# Designing a nanobody against a YCII-related domain-containing protein

The target was a YCII-related domain-containing protein: MAKYLLLKHYRRATGPEPTEVGRIPMDQWTPEEVTAHIAFMNQVADDLRERGEFVDGQALSPDGSFVRSDGPGRPPVTDGPFAETKDLIAGWMIIDVDSQERAYEAAAYLSSAPGKGGEPINEWLEVRPFLEHPPTVTD

The starting nanobody, numbered sequentially along its chain: EVQLVESGGGLVQTGDSLRLSCAASGSTASKYVIAWFRQAPGKQRELVARVFPNGFASYADFAKVRFTISRDTAKQTVYLQMSSLRPEDTAVYYCAVLRFGEYYWGQGTQVTVSS

Predicted complex (target, then binder):
Amino acid sequence: MAKYLLLKHYRRATGPEPTEVGRIPMDQWTPEEVTAHIAFMNQVADDLRERGEFVDGQALSPDGSFVRSDGPGRPPVTDGPFAETKDLIAGWMIIDVDSQERAYEAAAYLSSAPGKGGEPINEWLEVRPFLEHPPTVTD
Amino acid sequence: EVQLVESGGGLVQTGDSLRLSCAASGSTASKYVIAWFRQAPGKQRELVARVFPNGFASYADFAKVRFTISRDTAKQTVYLQMSSLRPEDTAVYYCAVLRFGEYYWGQGTQVTVSS
Repeated sequence: MAKYLLLKHYRRATGPEPTEVGRIPMDQWTPEEVTAHIAFMNQVADDLRERGEFVDGQALSPDGSFVRSDGPGRPPVTDGPFAETKDLIAGWMIIDVDSQERAYEAAAYLSSAPGKGGEPINEWLEVRPFLEHPPTVTD
Repeated sequence: EVQLVESGGGLVQTGDSLRLSCAASGSTASKYVIAWFRQAPGKQRELVARVFPNGFASYADFAKVRFTISRDTAKQTVYLQMSSLRPEDTAVYYCAVLRFGEYYWGQGTQVTVSS
């Protein structure tokens, strides 16, 4: 078993072009279409839970900030809002599966969520494996 | 596990209406996309309509005017109401559930529309 992070984006500055259905932003969908999309994502999560493959997942607000340290004892430095030219993550899901092939099948399933008119979006999802043996801060 | 049992097929005449039923029993069937497909002789199965867990329905272009898919959650049944039937609607109609990115079909019910 290995863990993978699946990422949906509100927008990406790089990577493959959006699909035709994926070019129609969610704010142009009806409330019923939005609810169908959410219900489908829950269906995907439930299927993955049944096989012990679901770890966690959440949708993210388009709001946010960049934060850095300004040195010991100083207030954090912040910057925002996010520029339109940068990637903006919309949500994430962590899965735990037997193989990369299985991870890609799960991602393709999630990708097929309905958009405008109930049509499968078939959106590009970013799939990132977790480090199998993450480094320890002991050396 | 979701089990699918189709019923309501038969021989009808052009212009008739027919309602197909799909009993979708088992765990949480109401949480999944349920669809109707059809397969005419010598052709591949084609989507007719889908109903999402929230009740939203989408249709193939040929079905948008004449067919209605609906879900009765209390009875765990999905219906396909077909009206103004034509000979080209002759096919085996399959109920299917979408699980893990794949459709799992029932045994099918024959619909034959005569002139």

All structures here, and every gain, loss or unchanged outcome, are computed estimates rather than measurements.

## CDR1, CDR2 and the target's helical face

The first mutant combined Y32→K in CDR1 with F56→Y in CDR2. The binder's Y32 had touched target Q43 and hydrogen-bonded to D47, while its F56 lay against target E32, E33, A36, G117 and G118. The pair was computed to be favorable and became the current lead.

K32 formed salt bridges with target D47 and E50, and Y56 added a hydrogen bond to target E33. Elsewhere, binder R99 let go of D47 and binder F52 reached target F40. Both new side chains suit acidic neighbors, so either could have helped.

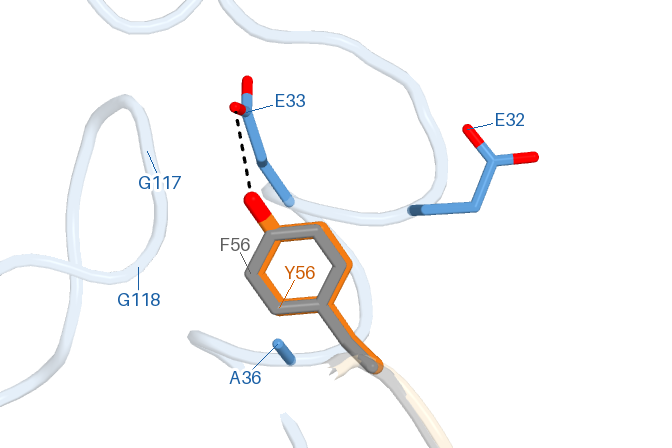
F56→Y beside target E32, E33, A36, G117 and G118, with the old side chain gray, the new one orange and target residues blue. The close-ups each come from a single predicted structure, whose polar contacts are dashed; the description keeps to bonds found in a majority of the models.

N54→Y replaced a CDR2 asparagine that hydrogen-bonded to the backbone of target E32 and touched T35 and A36. The computed effect was unfavorable. Tyrosine met target T35 and A39 but lost the hydrogen bond, and binder F52 slipped off F40. A bulky ring was probably a poor trade for a short polar anchor.

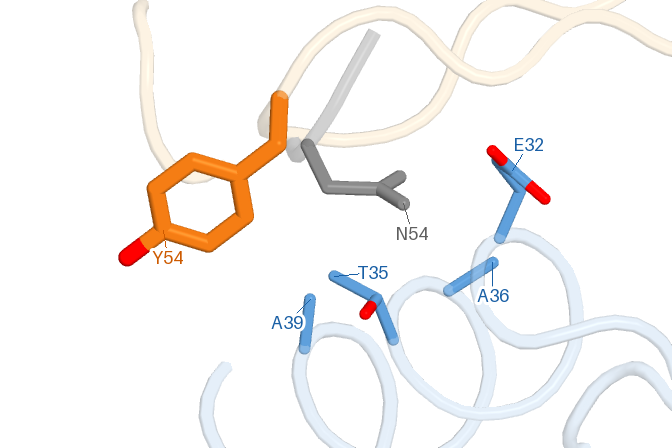
N54→Y with target E32, T35, A36 and A39.

## CDR3 and the neighboring loops

In CDR3, L98→T came with F100→L. L98 had rested against target F40 and Y109, and F100 against D47 and R51, with backbone hydrogen bonds to target Q43 and D47 respectively. This mutant was computed to be strongly unfavorable, and no reliable binding pose emerged. Threonine may have been too short and polar to cover the target's aromatic rings, though the substitutions could not be separated here.

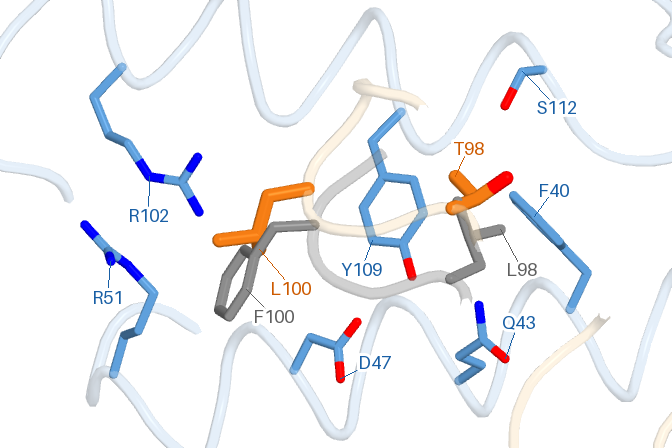
L98→T and F100→L near target F40, Q43, D47, R51 and Y109.

Y56→I and G101→D altered the tyrosine bonded to target E33 and a CDR3 glycine that only grazed target Y109. Together they were computed to be very unfavorable, leaving the complex uncertain. Losing the flat ring could have been responsible, as could adding negative charge near an acidic surface.

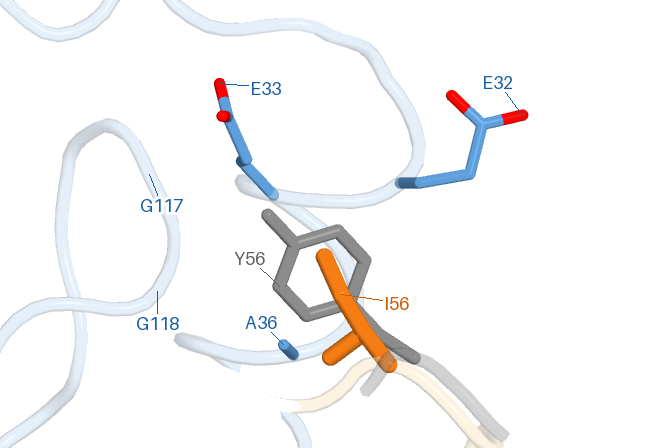
Y56→I with target E32, E33, A36, G117 and G118.

Another mutant paired P53→K, at a CDR2 proline touching target A39, with F100→L beside target D47 and R51. The calculation came out sharply unfavorable. L100 kept the phenylalanine's contacts, but K53 hardly reached A39 and binder F52 lost target F40. That cast suspicion on removing the proline, whose rigid ring may shape CDR2.

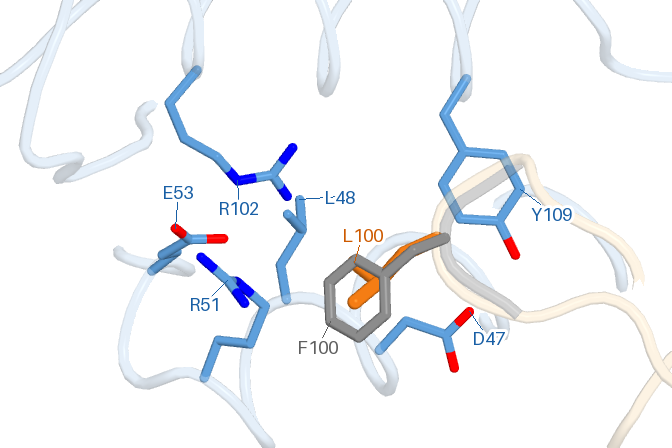
F100→L near target D47, L48, R51 and Y109.

K32→R changed the lysine paired with target D47 and E50, while R50→G removed a CDR2 arginine that hydrogen-bonded to the target's G118 backbone and lay against P120. The computed result was heavily unfavorable, without a dependable pose. Arginine preserved the charge at position 32, so deleting the side chain at 50 seemed the likelier cause.

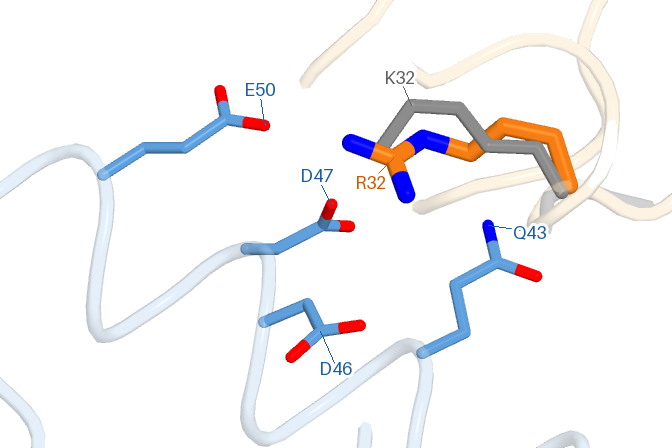
K32→R, overlaid on the earlier design's pose, with target Q43, D46, D47 and E50.

N54→A trimmed the asparagine bonded to the target's E32 backbone. By itself, it was computed to be strongly unfavorable. Alanine merely brushed target T35. Since both a larger and a smaller residue had lost the hydrogen bond and fared worse, the asparagine's amide appeared to matter.

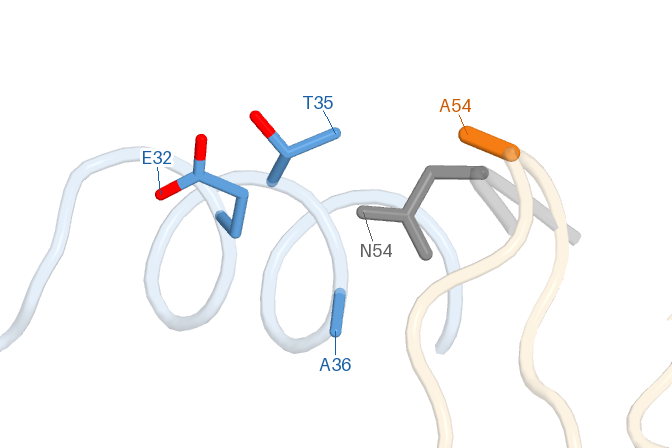
N54→A with target E32, T35 and A36.

F100→L was then tested alone, at the ring lying against target D47 and R51. It was computed to be favorable and joined the current lead. Leucine kept the same contacts, including the backbone hydrogen bond, so these did not explain the gain. The result did suggest that L98→T and P53→K had driven the losses in their respective pairs.

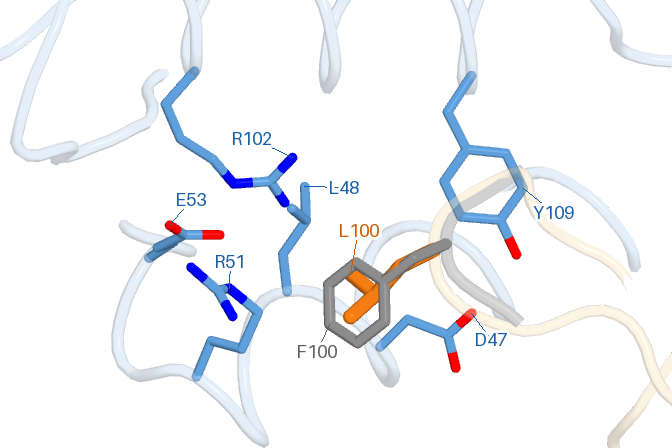
F100→L among target D47, L48, R51, R102 and Y109.

## CDR2 around the target's G118

F52→Y and G101→N changed a CDR2 ring touching target A36, F40 and P114, and the glycine at the edge of target Y109. The computed outcome was favorable, and both were carried forward.

Y52 kept the ring's contacts and added a hydrogen bond to the target's G118 backbone, as did binder S58. N101 settled against Y109. Glycine leaves its backbone accessible, which plausibly suited the new hydroxyl, although this mutant isolated neither substitution.

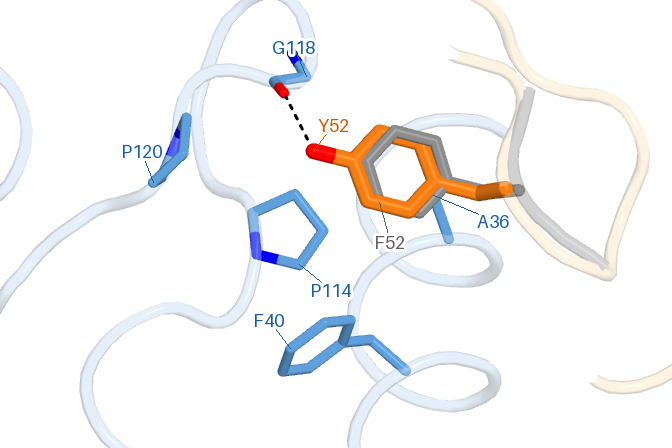
F52→Y with target A36, F40, P114, G118 and P120.

S58→Y swapped that CDR2 serine, now bonded to target G118, for a large ring. The change was computed to be about neutral and was not kept. Tyrosine lost the hydrogen bond but spread across target G118, E119 and P120, perhaps making up the difference through broader contact.

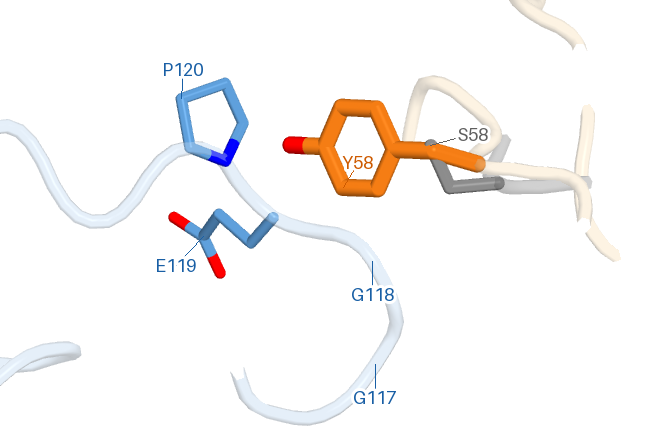
S58→Y with target G117, G118, E119 and P120.

N54→T and Y56→Q replaced the residues bonded to the target's E32 backbone and to E33. In the calculation, this pair was markedly unfavorable. T54 still touched target T35 and A36, but Q56 reached only A36 and G118, and both hydrogen bonds vanished. Polarity alone apparently could not replace the original shapes.

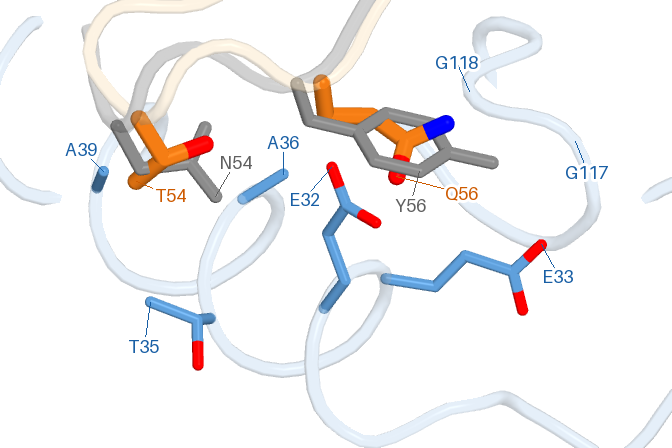
N54→T and Y56→Q near target E32, E33, T35, A36 and G118.

Y56→F and N101→G restored two starting residues, changing the tyrosine bonded to target E33 and the asparagine against target Y109. The computed effect was roughly neutral, so the current lead stood.

F56 kept the ring contacts without the hydrogen bond, and G101 scarcely met Y109. Unless the two effects canceled, the hydroxyl at 56 and the side chain at 101 added little, hinting that K32 and Y52 had mattered more in the earlier gains.

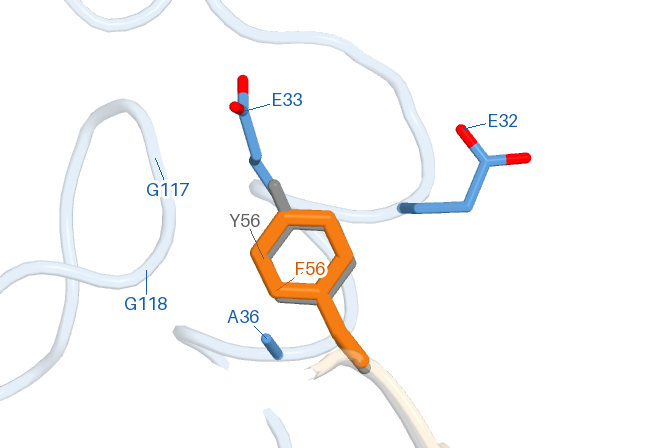
Y56→F with target E32, E33, A36, G117 and G118.

## CDR3 between the target's helices

L98→A and L100→I altered the leucine against target F40 and Y109 and the one against D47 and R51. The combination was computed to be severely unfavorable, and the nanobody could not be placed with confidence. Shortening position 98 again accompanied a large loss, consistent with a need for hydrophobic reach, but isoleucine could also have contributed.

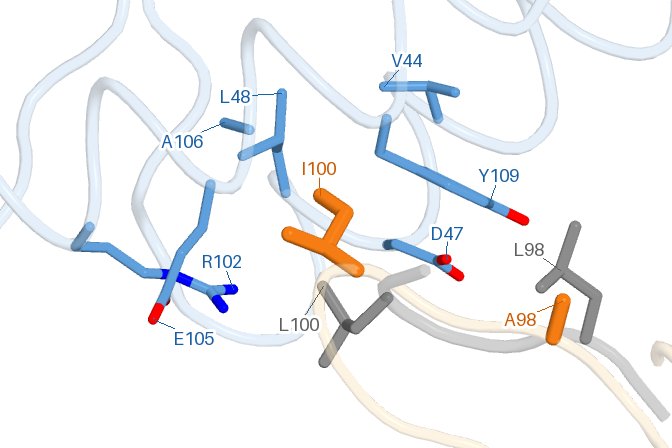
L98→A and L100→I near target V44, D47, L48, R102 and Y109.

Y52→L, at the ring spanning target A36, F40, P114 and G118, came with L100→I beside target D47 and R51. The prediction was strongly unfavorable, with no trustworthy pose. Leucine lacks tyrosine's flat face and hydroxyl, while isoleucine branches close to the backbone and might have disturbed the bond to D47. Either explanation remained possible.

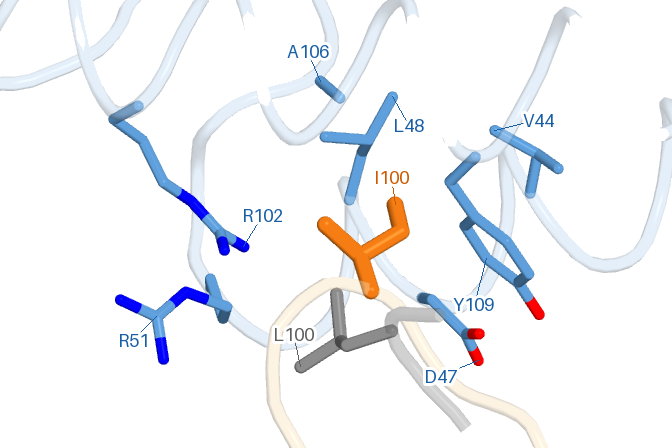
L100→I near target V44, D47, L48, R51, R102 and Y109.

S58→F and L100→D replaced the serine bonded to target G118 and the leucine against target D47 and R51. Little change was computed, and neither was adopted. F58 traded the hydrogen bond for contact with target G118 and E119. D100 kept the backbone bond to D47 and formed salt bridges with target R51 and R102, which may have compensated for leucine's lost hydrophobic surface.

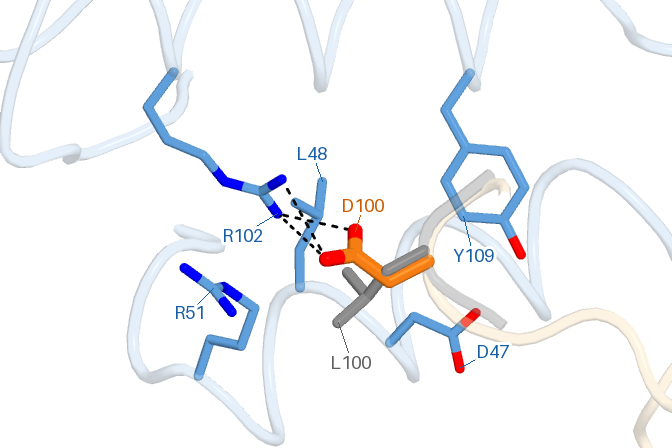
L100→D with target D47, L48, R51, R102 and Y109.

## The binder's R50 and the CDR2 rings

R50→I put a branched hydrocarbon in place of the arginine that bonded to the target's G118 backbone and touched P120. Its computed effect was very unfavorable, and the pose became unreliable. Isoleucine is shorter and cannot donate a side-chain hydrogen bond, so it probably failed to secure this segment.

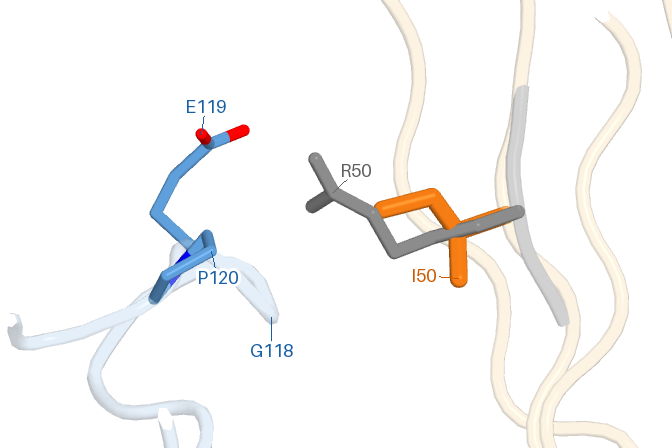
R50→I, overlaid on the earlier design's pose, with target G118, E119 and P120.

R50→T offered a small polar residue to the same target G118 and P120. This too was computed to be strongly unfavorable, with no convincing complex. A hydroxyl did not suffice, suggesting that arginine's length, charge or both were needed.

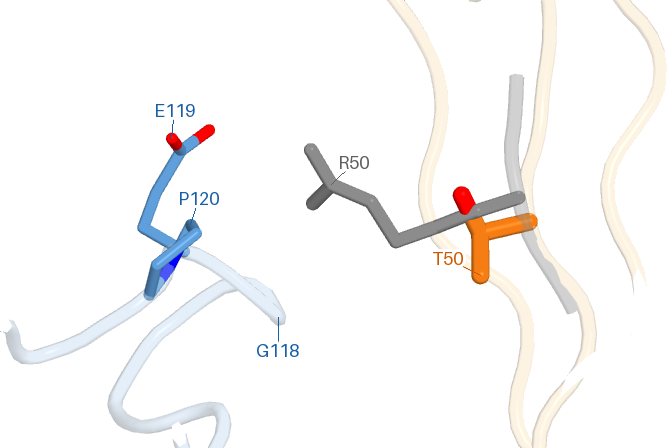
R50→T with target G118, E119 and P120.

Y52→A and Y56→H changed the tyrosines that flanked target A36 and hydrogen-bonded to G118 and E33 respectively. The pair was computed to be deeply unfavorable and gave no credible pose. Alanine likely left a gap over target F40 and P114, though the smaller, more polar histidine ring may have shared the blame.

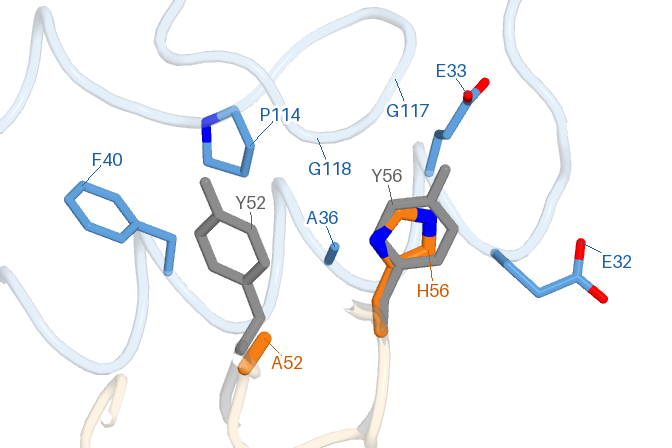
Y52→A and Y56→H, overlaid on the earlier design's pose, near target E33, A36, F40, P114 and G118.

## What this target wants from a binder

The best design carried Y32→K, F52→Y, F56→Y, F100→L and G101→N. It was computed to be far more favorable than the start, with a confidently predicted interface.

Its sequence was: EVQLVESGGGLVQTGDSLRLSCAASGSTASKKVIAWFRQAPGKQRELVARVYPNGYASYADFAKVRFTISRDTAKQTVYLQMSSLRPEDTAVYYCAVLRLNEYYWGQGTQVTVSS

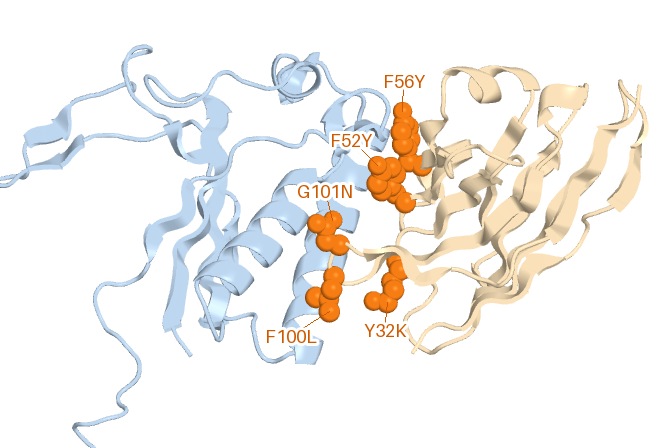
The final complex, with the target pale blue, the binder pale orange and side chains that differ from the start as orange spheres.

The predictions favor a CDR2 that spans the target's helix around A36 and its G118–P120 segment. That means arginine at binder position 50, asparagine at 54, tyrosine at 52, probably proline at 53, and tyrosine or phenylalanine at 56. Binder position 58 tolerated serine or an aromatic ring, and 101 appeared to accept asparagine or glycine.

Farther along the helical face, they favor leucine at binder position 98 against target F40 and Y109, and positive charge facing the acidic patch. In the final model, binder K32 paired with target D47 and binder R99 with target E50. At binder position 100, leucine was preferred to phenylalanine, and aspartate looked like a workable alternative beside the target's arginines.

The clearest changes to avoid, on these predictions, are shortening the binder's R50 and replacing its N54. Shrinking L98, removing P53, giving up the six-membered rings at 52 or 56, and placing isoleucine at 100 also look risky, although each was tested only alongside another substitution.